The target was a bacterial aminoglycoside N(3)-acetyltransferase.

Target sequence: MALNKQDLINGFCKAGINKGDEIEVHSSLSSFGYVDGGAETVISALKEAVGDNGSIFMPALRLSPELPLTEEDKKAGITSKIKILPENRTHSAMGIIADTFRMMPDTVTGDGIFAVSGWGRNANEAGEPPVKPWYSIQAQAYEKGLIREGYIGSCKYMCFGIRDVVGLYRQALETDPPGLYGLR

Starting minibinder sequence: MIKLLILSNDEEFIESVLGLNKKFPIINLAKSYVFGEGDEEAIKIIEELIKEGKVKIKKTEEEIKISFKEEN

The predicted pose of the binder on its target:
Amino acid sequence: MALNKQDLINGFCKAGINKGDEIEVHSSLSSFGYVDGGAETVISALKEAVGDNGSIFMPALRLSPELPLTEEDKKAGITSKIKILPENRTHSAMGIIADTFRMMPDTVTGDGIFAVSGWGRNANEAGEPPVKPWYSIQAQAYEKGLIREGYIGSCKYMCFGIRDVVGLYRQALETDPPGLYGLR
Amino acid sequence: MIKLLILSNDEEFIESVLGLNKKFPIINLAKSYVFGEGDEEAIKIIEELIKEGKVKIKKTEEEIKISFKEEN
């Protein structure tokens, strides 16, 4: 079934997105199945869901998807290879919704390899995305009811407050930093 | 308050965003080390792994190559 803009707006509202919210979005367009108008329709629905006084941020890292390893790479013991992309990239590891968002004229994108793109009231105030520290704290987040889950069409969503995550992250950093990074 | 919204059925993508895969945290630590843009704790962790021989990082102008051993 094709999703339209209103279907997406309704889904974001059910996921807990409200007017005035500031949101950081990570996405896969293909997870929705068919969206009438593609990535631009998803972005338009997000903008409407947060409204004129909201903000949207998406990762804009200048990194490729993981590259295939050559036989030389394998012989050298290489297990992961990533290309550093130029500023004018049109495709990245961030997904097509994030790539499309970055290239829109009303989106502000930071400099450097670890860039973030922003739209709306606080577009220029994008900080570093919260740490992705989830290996050791995921069970706590679920137990405390911090993660809302559901579906928009065929697409799974997960939504949670960044402050809740930062709190769990700081605690893990103080007690078991290697475990936080999945190294133990 | 900023909310994090993940919209994906792709388990590898979700694990990457959430840091649930051992490989992706190591990749993020390697980026912090190569570019000097991580927090001090992340740099300390990756330096220890390099000293222990568990991670090797090779950076060129256009590529980052990482060798790491997965613990069994």

All structures and outcomes described here were computed predictions, unverified by measurement.

## Trial 1: L7A

With L7A, the binder's affinity was predicted to hold steady. In its first strand, Leu7 had rested against target Phe12, Ser27, Phe32 and Tyr157. Alanine kept only the Phe32 contact and the backbone hydrogen bonds to target His26 and Ser28, suggesting that leucine's bulk was dispensable. The starting sequence remained the working design.

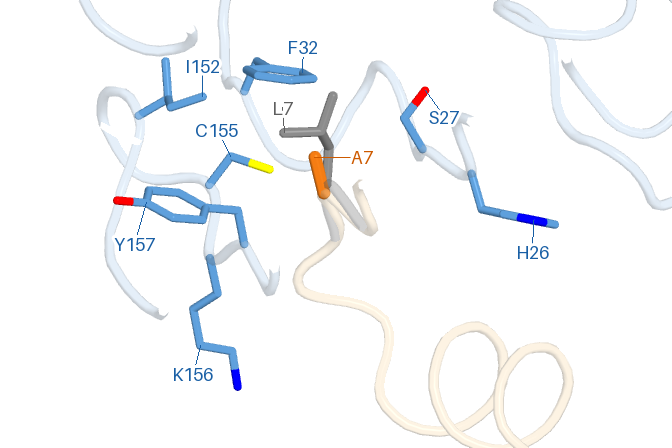
L7A beside target His26, Phe32 and Tyr157, with the old side chain gray, the new one orange and target residues blue. Throughout, dashed lines are the polar contacts of just the one model drawn; only those that persist from model to model count as bonds in the text.

## Trial 2: L4F/S16Q

If tested, L4F/S16Q was expected to come out level with the working design. Phenylalanine retained the first-strand leucine's contacts with target Glu24, His26 and Phe160 and added Ile162. Binder position 16, in the first helix, made no lasting contact either way. Neither replacement was kept.

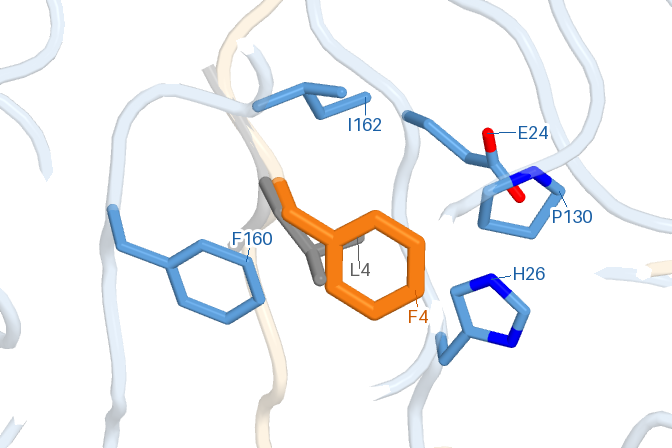
L4F among target Glu24, His26, Phe160 and Ile162.

## Trial 3: M1N/K3M

The M1N/K3M change was neutral for predicted binding and was set aside. Binder Met3 gave up lysine's salt bridge to target Asp21 and hydrogen bond to Gly16, but reached Phe160 and Gly161, while binder Asn1 met target Arg163. New packing may have offset the lost polar bonds.

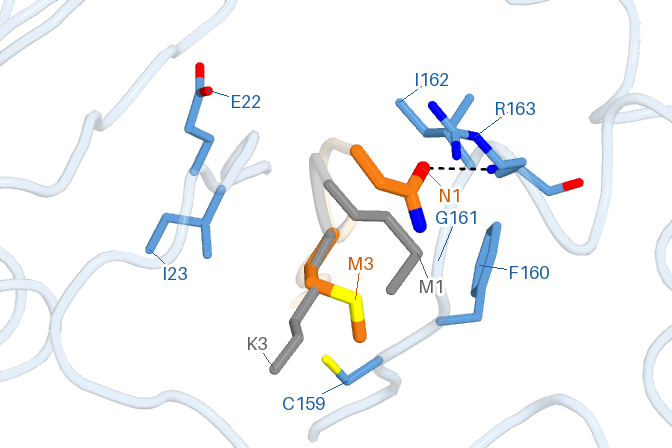
M1N/K3M near target Glu22, Phe160 and Arg163.

## Trial 4: K31R/I45V

For K31R/I45V, the computed verdict was a tie, and the working design stood. In the binder's second helix, Arg31 held target Phe114 but lost Leu63. In the third, the shorter Val45 held target Pro177 but lost Tyr181. Neither lost contact appeared essential.

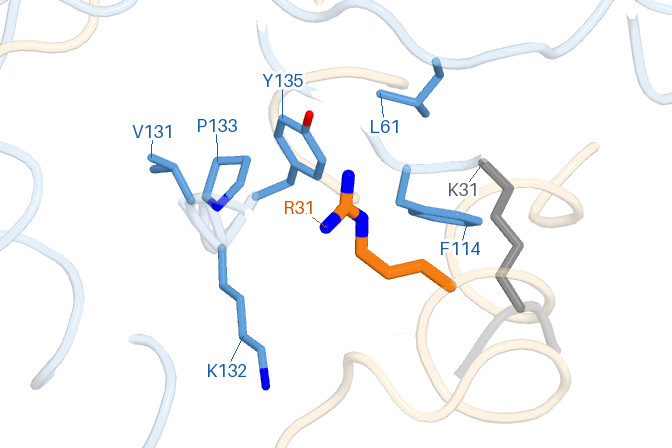
K31R near target Phe114, with the old binder overlaid on the new pose.

## Trial 5: F13W/I64Y

A binder carrying F13W/I64Y was predicted to lose affinity, and the pair was dropped. Binder Phe13 had touched target His26, while Ile64, in the third strand, had paired with target Ile82 and touched Ile84. Either larger side chain might have crowded its site, but the complex could not be modelled reliably.

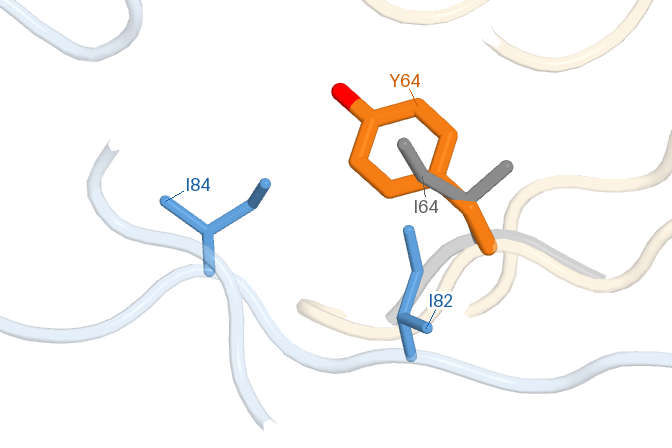
I64Y beside target Ile82 and Ile84.

## Trial 6: L4I

In a test, L4I was expected to match the working design, which stayed unchanged. Isoleucine lost target His26 but preserved packing against Glu24 and Phe160 and the backbone bond to Phe160. As in trial 2, this position seemed tolerant of different hydrophobic shapes.

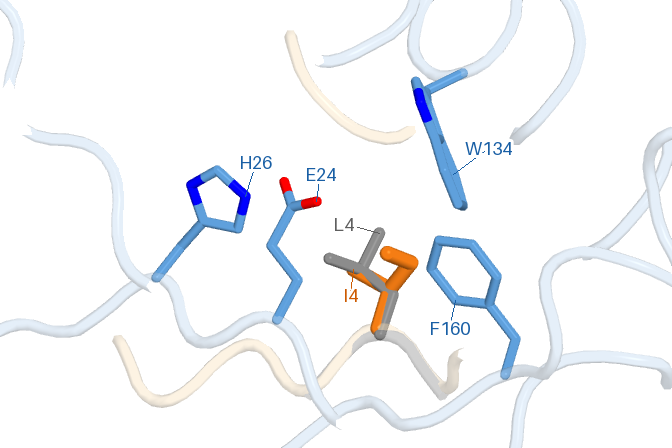
L4I near target Glu24, His26 and Phe160.

## Trial 7: E61D/E62K

The E61D/E62K change left modelled binding about the same and was not adopted. Binder loop position 61 still only grazed target Ile84. Position 62 bonded to that residue through its backbone, which probably explained why charge reversal was tolerated.

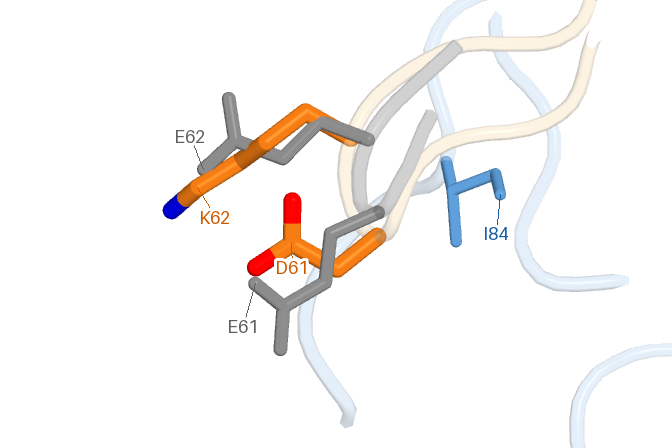
E61D/E62K beside target Ile84.

## Trial 8: L7D/D10H

The prediction for L7D/D10H was a loss, so both were discarded. No dependable placement of the binder emerged. Burying aspartate's charge where leucine had met target Phe12, Phe32 and Tyr157 was plausibly costly, although the replacement of binder Asp10, which had only brushed target Ser31, could have contributed.

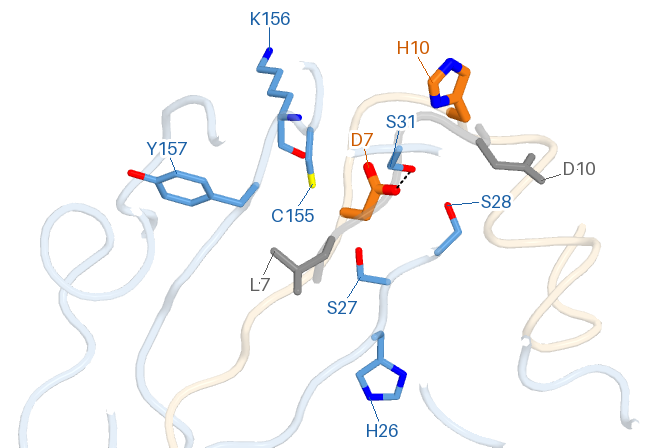
L7D/D10H near target Ser27, Ser31 and Tyr157.

## Trial 9: K3E/I66Q

With K3E/I66Q, predicted affinity fell sharply, and the pair was rejected. Glutamate put a negative charge where binder Lys3 had paired with target Asp21, inviting repulsion. Binder Ile66 had made backbone bonds to target Thr79 and Ser80. Both strands might have been disturbed, but the structure was too uncertain to tell.

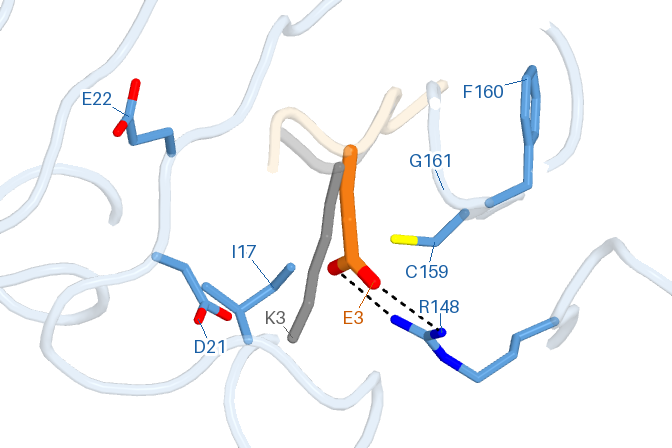
K3E near target Asp21, Glu22 and Cys159.

## Trial 10: L7Y/S67D

If tested, L7Y/S67D was expected to trail the working design, so it went no further. Tyrosine may have been too large for the space beside target Phe32, while aspartate brought a charge where binder Ser67 had touched the target's hydrophobic Ile78. No trustworthy structure was available to check either idea.

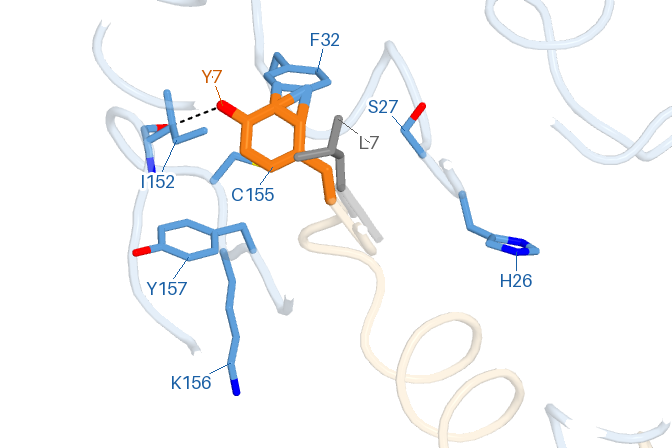
L7Y among target Ser27, Phe32 and Tyr157.

## Trial 11: F13L

The F13L change made little difference to predicted binding and was not retained. Leucine touched target Tyr135 instead of His26, and binder Val17 and Leu18 picked up target Gln138 and Tyr142, respectively. The first helix apparently exchanged one set of contacts for a comparable one.

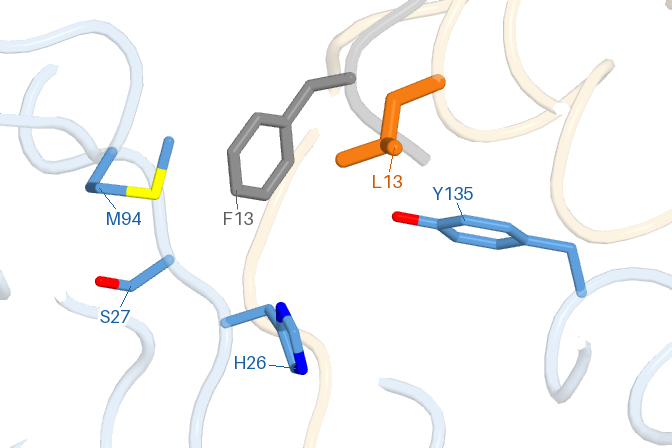
F13L near target His26 and Tyr135.

## Trial 12: L20G/K31L

For L20G/K31L, the computed verdict was a gain, and both entered the working design. Binder Gly20 surrendered a loop contact with target Gln138, while Leu31 kept target Leu63 but lost Phe114 in this model. Elsewhere, binder Pro25 reached target Tyr135, and binder Phe68 made a backbone hydrogen bond to target Thr79. Leucine may have suited the hydrophobic patch better than lysine, or glycine may have relaxed the loop, but neither was tried alone.

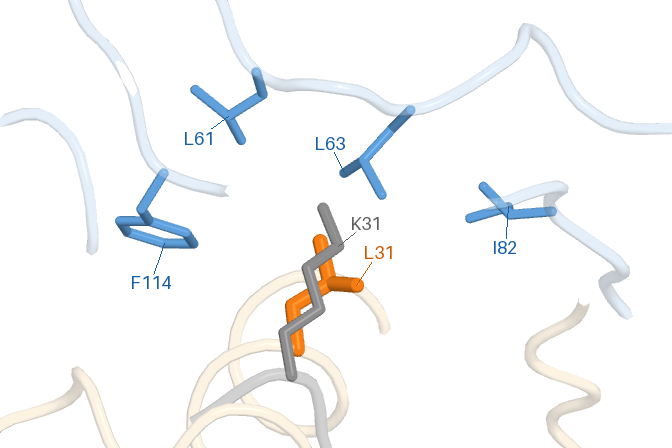
K31L among target Leu61, Leu63, Ile82 and Phe114.

## Trial 13: D39R/E41Y

Adding D39R/E41Y was predicted to leave affinity steady, and neither was carried forward. Binder Arg39 touched target Pro129 and lost aspartate's hydrogen bond to Tyr169. Binder Tyr41 took over that bond, perhaps compensating, while keeping target Leu173 and losing Pro177.

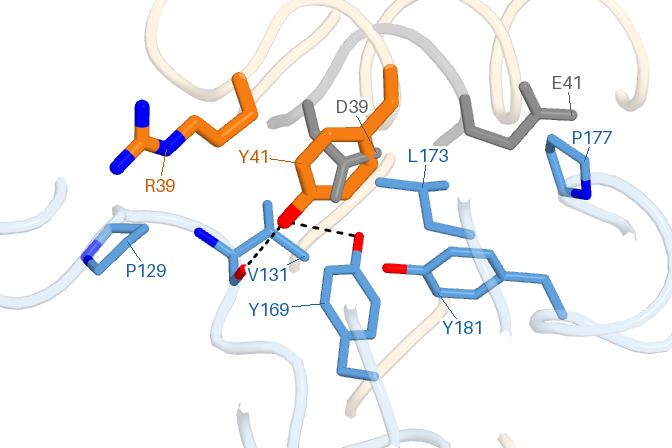
D39R/E41Y near target Pro129, Tyr169 and Leu173.

## Trial 14: I2K/L7A

In a test, I2K/L7A was expected to come out ahead, and this variant became the working design. Binder Lys2 kept its contacts with target Ile162 and added a salt bridge to Glu22. Binder Ala7 shed packing but retained its backbone bonds, and neighbouring Ser8 gained a hydrogen bond to target Ser28. The neutral result for L7A alone pointed toward lysine as the source of the gain, though that trial had used an earlier design.

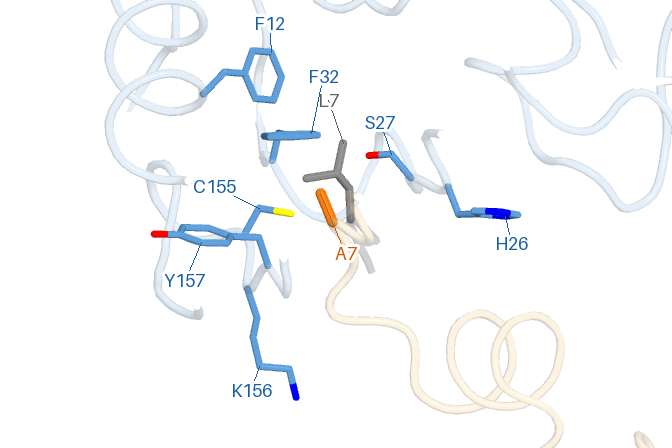
L7A near target Phe12, Ser27 and Phe32.

## Trial 15: L4H/I6W

The L4H/I6W change was neutral for modelled binding and was left out. Binder His4 hydrogen-bonded to target His26 and reached Trp134, while binder Trp6 added a hydrogen bond to target Gln138. Losses elsewhere, including the bond from binder Ser8 to target Ser28, may have cancelled these additions.

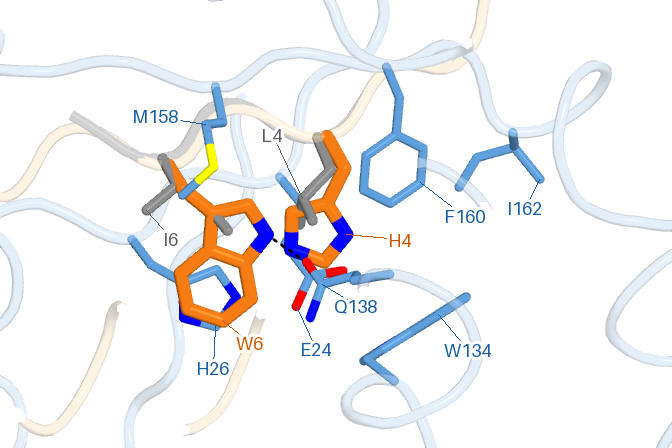
L4H/I6W among target His26, Trp134, Gln138 and Met158.

## Trial 16: P25N

The prediction for P25N was a gain, and it joined the working design. Proline, in the binder's second helix, had simply leaned against target Tyr181. Asparagine preserved that contact and hydrogen-bonded to the same residue's backbone. Its amide, which proline lacks, offered a likely explanation.

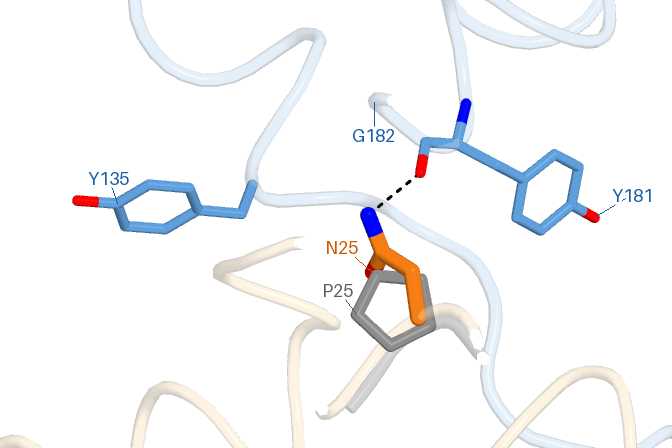
P25N beside target Tyr135, Tyr181 and Gly182.

## Trial 17: K2G/I6R

With K2G/I6R, affinity was predicted to fall, so the working design stood. Glycine removed binder Lys2's packing against target Glu22 and Ile162 and its salt bridge, by then modelled to Glu128. Binder Arg6 gained a hydrogen bond to target Gln138 but lost packing against Met158. Both positions kept their backbone bonds, so lost side-chain contacts or a more flexible strand were plausible causes.

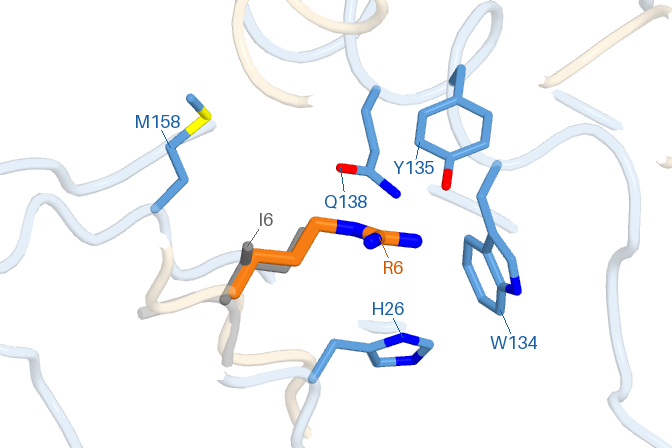
I6R near target His26, Gln138 and Met158.

## The final design and its lessons

The best design came from trial 16 and carried I2K/L7A/L20G/P25N/K31L. Its predicted binding was far better than the starting design's, and its interface was modelled with confidence.

Final sequence: MKKLLIASNDEEFIESVLGGNKKFNIINLALSYVFGEGDEEAIKIIEELIKEGKVKIKKTEEEIKISFKEEN

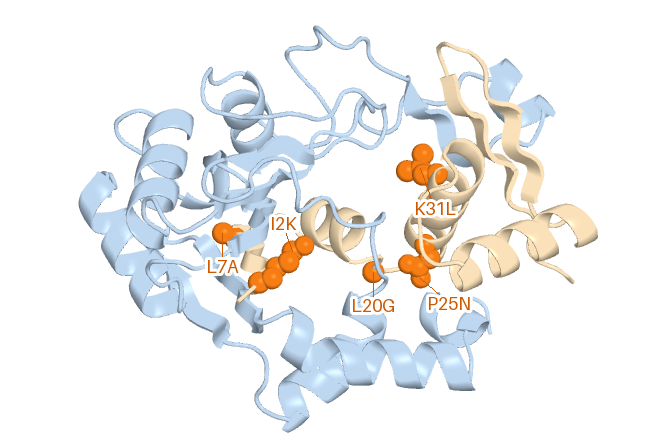
The final complex, with the target pale blue, the binder pale orange and side chains changed from the start as orange spheres.

The predictions favored a binder anchored by backbone pairing along two strands. Binder residues 2 to 8 ran between target segments 22 to 28 and 156 to 162, while binder residues 62 to 66 paired with target 79 to 84.

Among binder side chains, they favored lysine at position 2 near target glutamates, alanine or leucine at 7, and a hydrogen-bonding asparagine at 25 beside target Tyr181. Glycine at 20 and leucine at 31 were favored as a pair, with the leucine touching target Leu63 and Phe114 in the final model. Binder position 3 accepted lysine or methionine, and position 4 accepted several shapes.

The features to avoid were less certain, because each appeared only in a double replacement: acidic residues at binder positions 3, 7 or 67, tyrosine at 7, glutamine at 66, and the pairs F13W/I64Y and K2G/I6R.